Scientist: The target is a DUF3263 domain-containing protein from Actinomycetota.

Target sequence: MVSVDDPATEASDLADREQRILAFERQWWKLEGSKEQAIRNEFGFSPTRYYQLLNGLVDRPEALAYDPMTVKRLRRLRANRRRQRTARQLGIQL

Starting nanobody, numbered sequentially like the target: QVQLQESGGGLVEAGGSLRLSCLGSGLISSFFEVGWFRQAPGKEREFVASIKISSGSTNYADSVKGRFTISRDNAKNTVYLQMSSLKPEDTAVYYCAGVTLDDEKVWGQGTQVTVSS

Colleague: All structures and binding effects here are predictions, so they may be mistaken.

Scientist: The first trial takes aspartate 102 to leucine and lysine 105 to leucine, in CDR3. Asp102 hydrogen-bonds to target Arg81 through the backbone. Lys105 lies against target Trp28 and Trp29 and hydrogen-bonds to the backbone of Leu31 and Gly33. What happens?

Colleague: Computed binding drops sharply, with no reliable pose, so the starting design remains the template. Leucine cannot replace lysine's side-chain hydrogen bonds, though either replacement could be responsible.

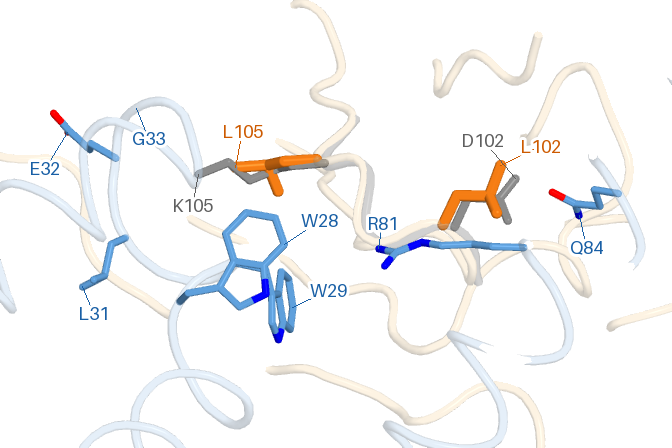
Lysine 105 and aspartate 102 to leucine, overlaid on the earlier pose near target Trp28, Trp29 and Arg81, with old side chains gray, new ones orange and target residues blue. Dashes in these pictures mark polar contacts in a single prediction; the description keeps to bonds found in a majority of the models.

Scientist: What about phenylalanine 32 to serine in CDR1, with glycine 98 to arginine, leucine 101 to phenylalanine and aspartate 102 to histidine? The old residues respectively rest on target Arg73, graze Trp29, graze Leu77 and bond to Arg81.

Colleague: That scores below the template and has no dependable pose. Losing the ring against Arg73 may contribute, but the replacements cannot be separated.

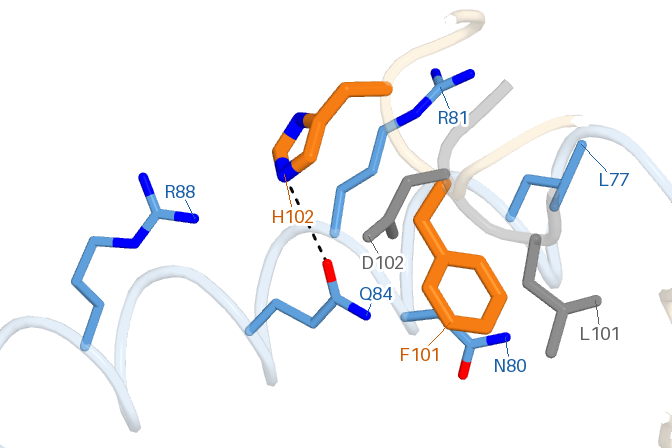
Leucine 101 to phenylalanine and aspartate 102 to histidine, near target Leu77, Asn80 and Arg81.

Scientist: Next come glutamate 33 to aspartate, glycine 35 to aspartate, alanine 97 to valine and aspartate 103 to glutamate. Glu33 presses on target Trp29, which Gly35 and Ala97 only brush. Asp103 lies against target Trp28 and forms salt bridges with Lys35 and Arg81, close to Glu25.

Colleague: Computed binding goes down. Asp33 gains a hydrogen bond to Trp29 and Glu103 keeps the bridges, but binder Val97, Phe37 and Ser50 lose touch with Trp29. Disturbed packing around that ring may be the cost.

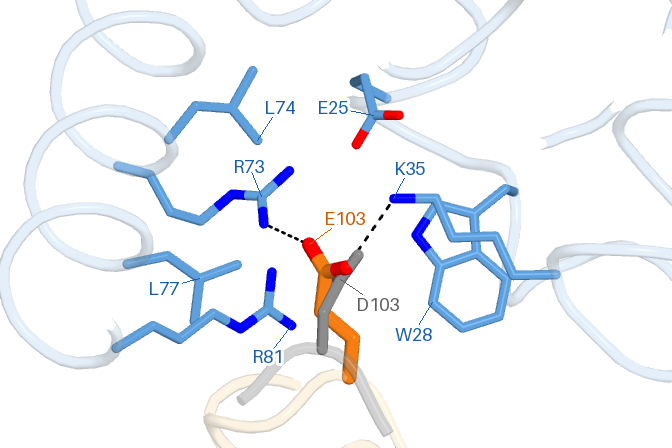
Aspartate 103 to glutamate, among target Glu25, Trp28, Lys35 and Arg81.

Scientist: And lysine 105 to phenylalanine alone, where the lysine meets both target tryptophans and the loop backbone?

Colleague: It scores far below the template, without a credible pose. A ring could cover tryptophans but cannot donate hydrogen bonds to backbone carbonyls. Leucine shares that limitation, so the lysine's amino group probably matters.

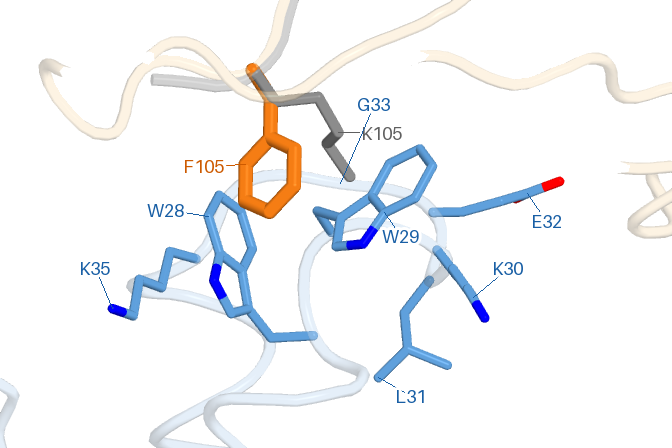
Lysine 105 to phenylalanine, overlaid on the earlier pose beside target Trp28, Trp29, Leu31 and Gly33.

Scientist: How does phenylalanine 32 to tyrosine fare? The old ring rests on target Arg73.

Colleague: Computed binding goes up, and this becomes the template. Tyr32 still rests on Arg73. Its hydroxyl may suit the polar surroundings, but no new bond from it explains the gain.

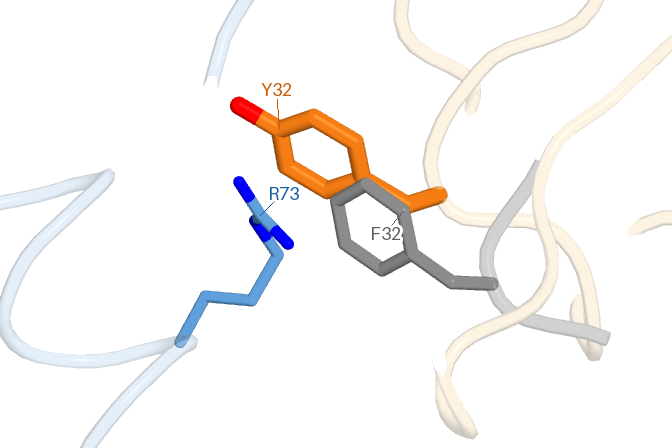
Phenylalanine 32 to tyrosine, beside target Arg73.

Scientist: Now glycine 35 to serine, alanine 97 to tyrosine, glycine 98 to arginine and aspartate 102 to glutamate. The first three skim target Trp29, and Asp102 here hydrogen-bonds to target Asn80.

Colleague: Computed binding falls steeply, and the pose is uncertain. Enlarging several small residues around one tryptophan may overcrowd it.

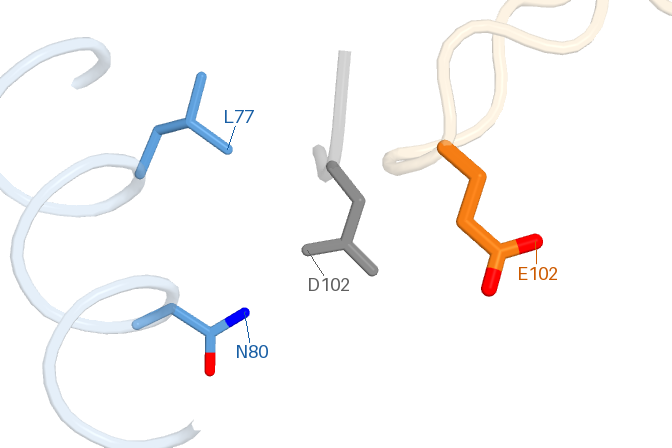
Aspartate 102 to glutamate, overlaid on the earlier pose near target Leu77 and Asn80.

Scientist: Take serine 55 to glutamine in CDR2, with glycine 98 to histidine, valine 99 to isoleucine and aspartate 102 to glutamine. Ser55 grazes target Met69, Gly98 grazes Trp29, Val99 sits on Trp29, and Asp102 bonds to Asn80.

Colleague: The variant scores below the template. Gln55 meets Met69, Ile99 reaches both tryptophans, and Gln102 trades the Asn80 bond for a backbone bond to Arg81. His98 makes no lasting contact, and binder Arg45 loses its salt bridge to target Glu32, which may offset the added packing.

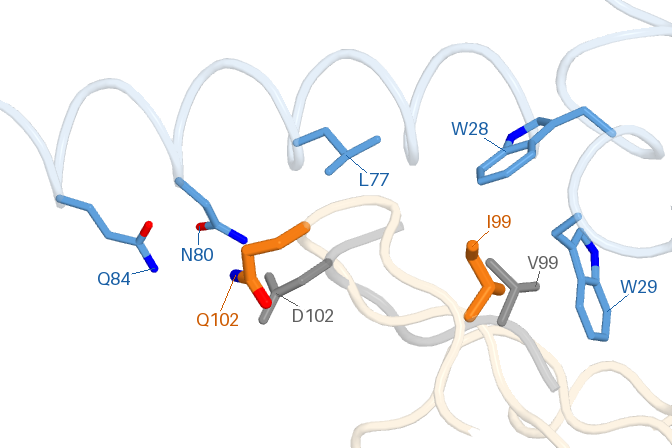
Aspartate 102 to glutamine and valine 99 to isoleucine, near target Trp28, Trp29 and Asn80.

Scientist: What of glutamate 33 to tyrosine and asparagine 59 to tyrosine? Glu33 lies against target Trp29, while Asn59 hardly reaches target Lys30.

Colleague: There is a large fall in computed binding, and no trustworthy pose. Perhaps the rings lack room, though neither is tested alone.

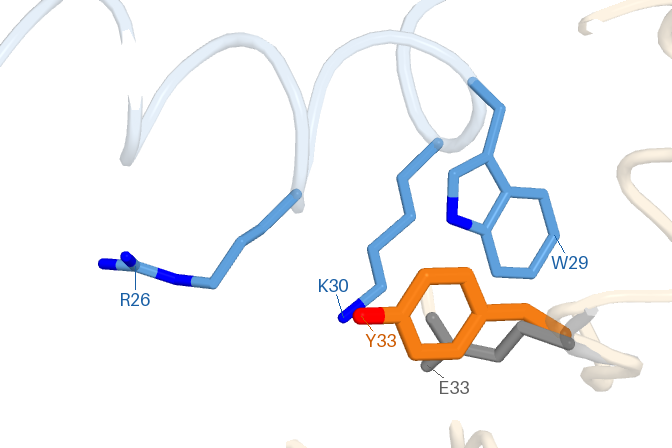
Glutamate 33 to tyrosine, overlaid on the earlier pose near target Arg26, Trp29 and Lys30.

Scientist: Suppose we pair valine 99 to isoleucine with leucine 101 to glutamine. Val99 sits on target Trp29, and Leu101 brushes Arg76 and Leu77.

Colleague: Computed binding is about level, so the template stays. Ile99 adds contact with Trp28 as binder Asp103 loses it, possibly an even trade. Gln101 remains peripheral.

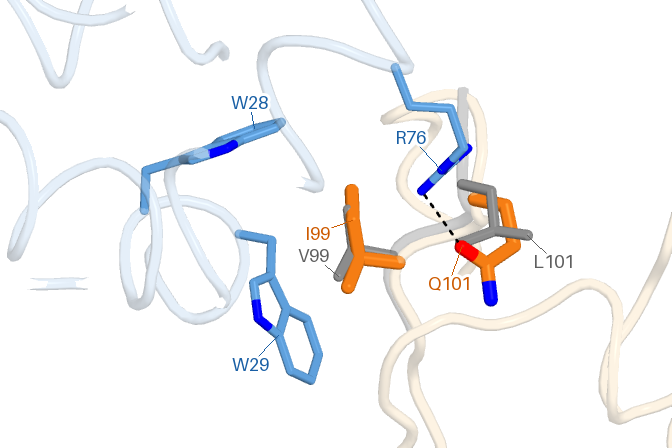
Valine 99 to isoleucine and leucine 101 to glutamine, near target Trp28, Trp29 and Arg76.

Scientist: Then lysine 52 to tyrosine in CDR2 and alanine 97 to methionine in CDR3? Lys52 has no stable contact, and Ala97 only skims target Trp29.

Colleague: Computed binding rises sharply, giving a new template with a shifted pose. Tyr52 lies against target Arg73 and Met97 against Trp29. Binder Tyr32 now meets Leu77, and Glu33 takes over a salt bridge to Arg73 from Asp103. A ring plausibly suits arginine better than another positive charge does, and flexible methionine can mould to tryptophan. The credit belongs to the pair.

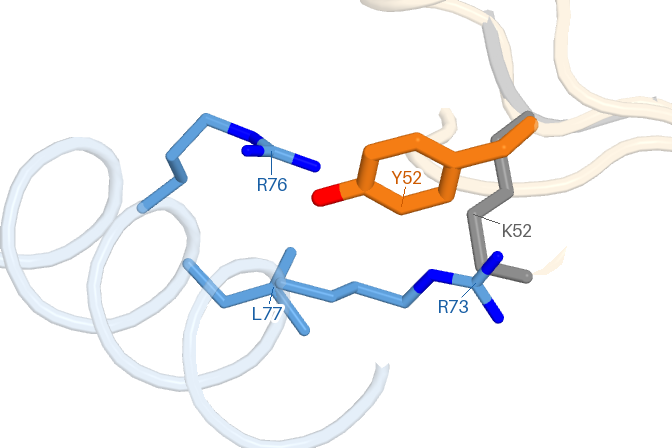
Lysine 52 to tyrosine, with the old binder overlaid on the new pose, near target Arg73, Arg76 and Leu77.

Scientist: Consider glutamate 33 to alanine, serine 54 to asparagine, asparagine 59 to glycine and leucine 101 to arginine. Glu33 contacts target Trp29 and Arg73, Ser54 grazes Arg76, and Asn59 has no regular partner. Leu101 touches target Asn80 and bonds to Arg81 through the backbone.

Colleague: It scores about the same and is not kept. Ala33 still touches Trp29, Asn54 meets Arg76, and Arg101 meets Leu77 while retaining the backbone bond. The Arg73 salt bridge seems dispensable, although new contacts from binder Tyr52 to target Arg26 and Trp29 may compensate.

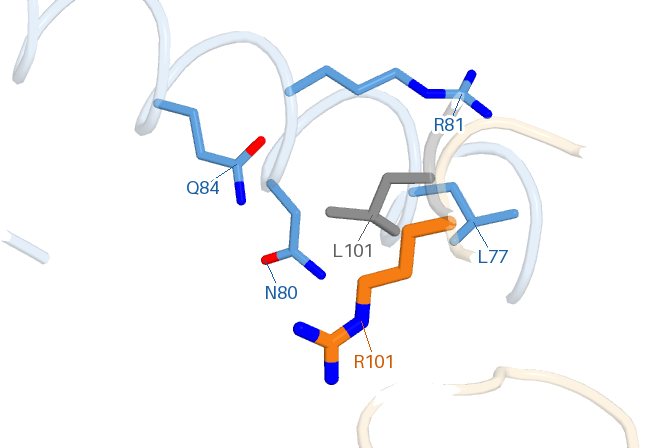
Leucine 101 to arginine, near target Leu77, Asn80, Arg81 and Gln84.

Scientist: What follows from tyrosine 52 to serine and valine 99 to glycine? Tyr52 rests on target Arg73, and Val99 on Trp28 and Trp29.

Colleague: Computed binding goes down a long way. Neither new residue holds a contact, and binder Glu33 loses its bridge to Arg73. Both are probably too small to reach their partners.

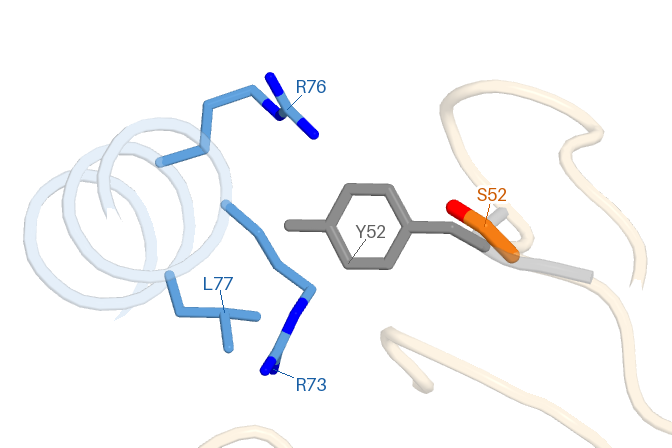
Tyrosine 52 to serine, near target Arg73, Arg76 and Leu77.

Scientist: And leucine 27 to glycine in CDR1, with aspartate 103 to serine? Leu27 makes no sustained contact. Asp103 nestles against target Trp28 and bridges Lys35 and Arg81.

Colleague: The pair scores far below the template, with no convincing pose. Serine lacks the charge for those bridges, the likelier cause, though glycine could also loosen CDR1.

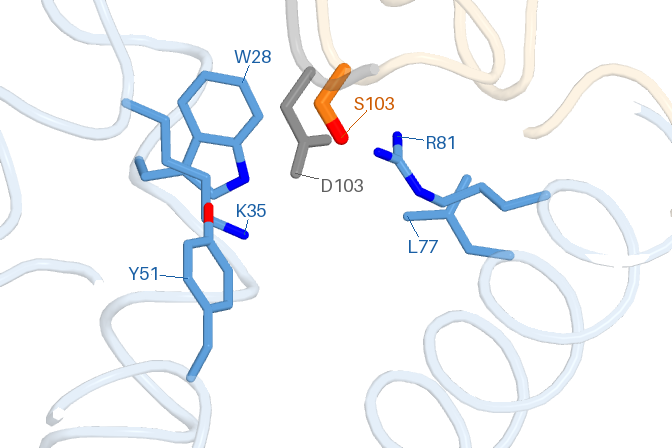
Aspartate 103 to serine, among target Trp28, Lys35 and Arg81.

Scientist: How about serine 54 to glycine alone, where the serine just brushes target Arg76?

Colleague: Computed binding is essentially unchanged, and the template stands. Gly54 loses that faint contact, which apparently contributes little.

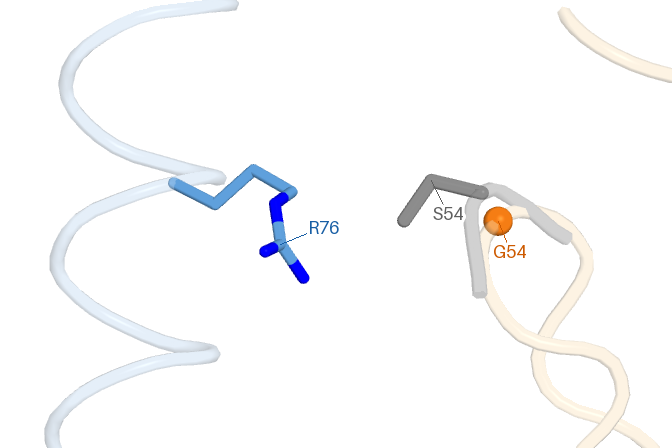
Serine 54 to glycine, beside target Arg76.

Scientist: Another trial combines leucine 27 to serine, tyrosine 32 to threonine, serine 55 to histidine and aspartate 102 to leucine. Leu27 has no steady partner, Tyr32 lies on target Leu77, Ser55 grazes Arg76, and Asp102 grazes Gln84.

Colleague: Down goes computed binding, by a wide margin. His55 gains Met69 and Leu102 gains Arg81, but Thr32 loses contact and binder Glu33 gives up its Arg73 bridge. The missing ring at 32 is a reasonable suspect.

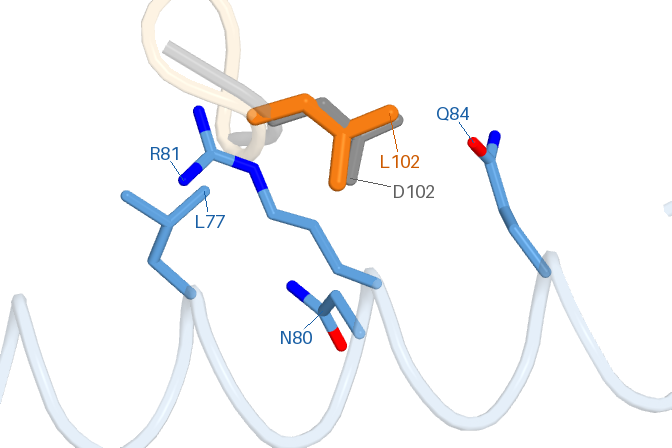
Aspartate 102 to leucine, with the old binder overlaid on the new pose, near target Arg81 and Gln84.

Scientist: What about serine 54 to glutamine and aspartate 103 to asparagine? Ser54 skims target Arg76, while Asp103 bridges Lys35 and Arg81.

Colleague: This scores below the template. Gln54 makes no lasting contact. Asn103 keeps its packing and hydrogen-bonds to Arg81, but the salt bridges vanish. Since position 54 tolerates glycine, the lost charge is the more probable cause.

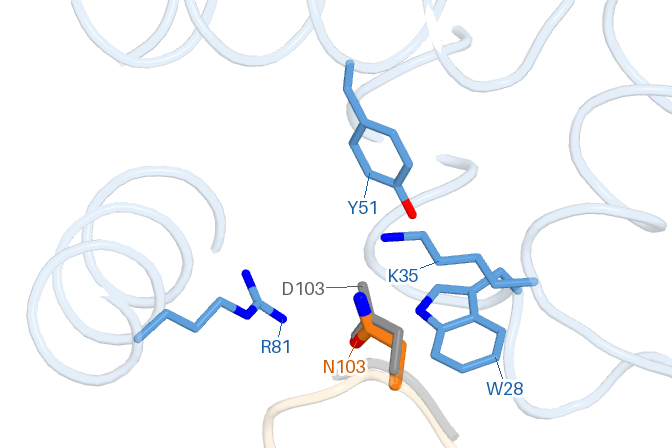
Aspartate 103 to asparagine, among target Trp28, Lys35 and Arg81.

Scientist: Now serine 30 to arginine in CDR1, isoleucine 53 to tryptophan in CDR2, and threonine 100 to aspartate and glutamate 104 to arginine in CDR3. None of the old residues consistently touches the target.

Colleague: Computed binding goes up, and all four enter the template. Arg30 lies against target Leu94 and hydrogen-bonds to its backbone, while Arg104 forms a salt bridge with target Glu36. Trp53 and Asp100 find no steady partner, and binder Glu33 loses its Arg73 bridge. The long arginines probably help by extending the interface, though neither is isolated.

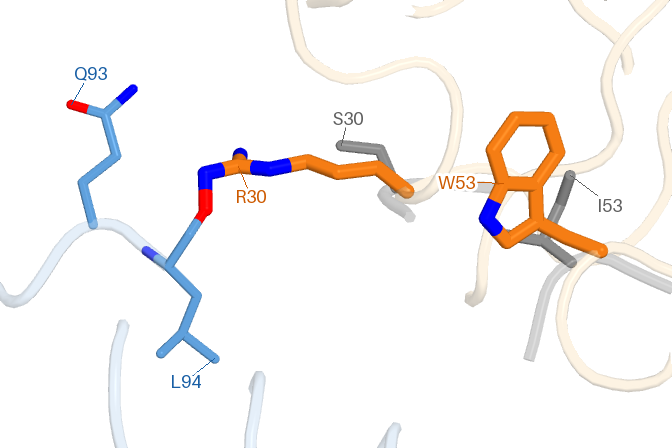
Serine 30 to arginine and isoleucine 53 to tryptophan, with target Gln93 and Leu94.

Scientist: And aspartate 103 to glutamate by itself? The aspartate still lies against target Trp28 and bridges Lys35 and Arg81.

Colleague: It scores far below the template. Glu103 keeps the bridges, but sits near the like charge of target Glu25, and binder Leu101 loses its packing against Arg81 and Gln84. The extra carbon may displace the loop, so length seems to matter as well as charge.

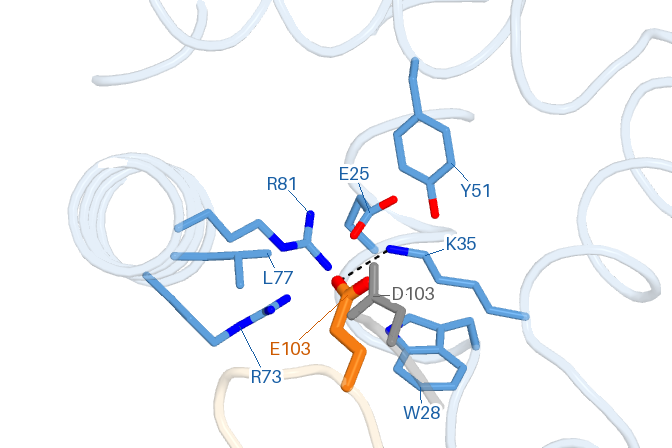
Aspartate 103 to glutamate, among target Glu25, Trp28, Lys35 and Arg81.

Scientist: What does leucine 101 to isoleucine do? Leu101 lies along target Asn80, Arg81 and Gln84, with a backbone bond to Arg81.

Colleague: Computed binding hardly moves, and leucine stays. Ile101 lets go of Gln84 but keeps the rest, as might be expected when the hydrogen bond comes from the backbone.

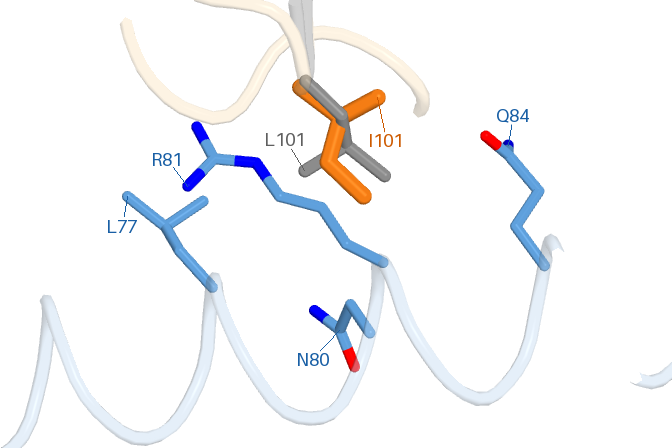
Leucine 101 to isoleucine, beside target Asn80, Arg81 and Gln84.

Scientist: Which design comes out best overall?

Colleague: The template carrying Arg30, Tyr32, Tyr52, Trp53, Met97, Asp100 and Arg104. Its computed binding is far above the start's, and its interface is confidently predicted.

Final sequence: QVQLQESGGGLVEAGGSLRLSCLGSGLISRFYEVGWFRQAPGKEREFVASIYWSSGSTNYADSVKGRFTISRDNAKNTVYLQMSSLKPEDTAVYYCMGVDLDDRKVWGQGTQVTVSS

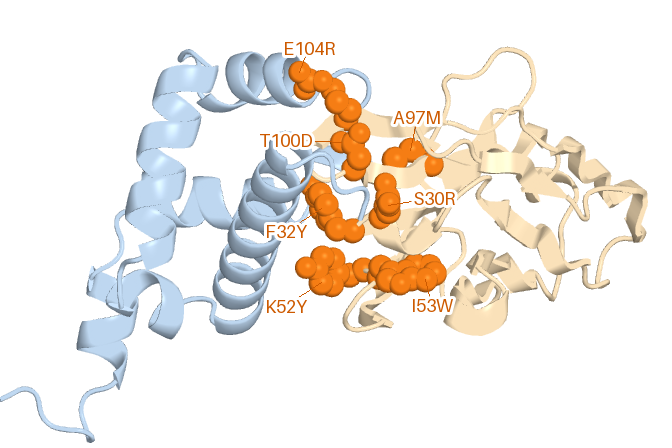
The whole final complex, with the target pale blue, the binder pale orange and side chains that differ from the start as orange spheres.

Scientist: So what does this target want from a binder?

Colleague: The predictions favor covering target Trp28 and Trp29 with aliphatic side chains, as binder Met97 and Val99 do. Lys105 joins them while bonding to the target's loop backbone, and the short, negative Asp103 pairs with target Lys35 and Arg81. They also favor tyrosines at binder 32 and 52, against target Leu77 and Arg73, and probably arginines at 30 and 104, reaching target Leu94 and Glu36. Binder positions 54 and 101 are more forgiving.

They argue against lengthening or neutralizing binder Asp103, or making Lys105 hydrophobic. Less certainly, because those replacements come in groups, they disfavor shrinking binder 32, 52 or 99 and putting bulky residues at 98.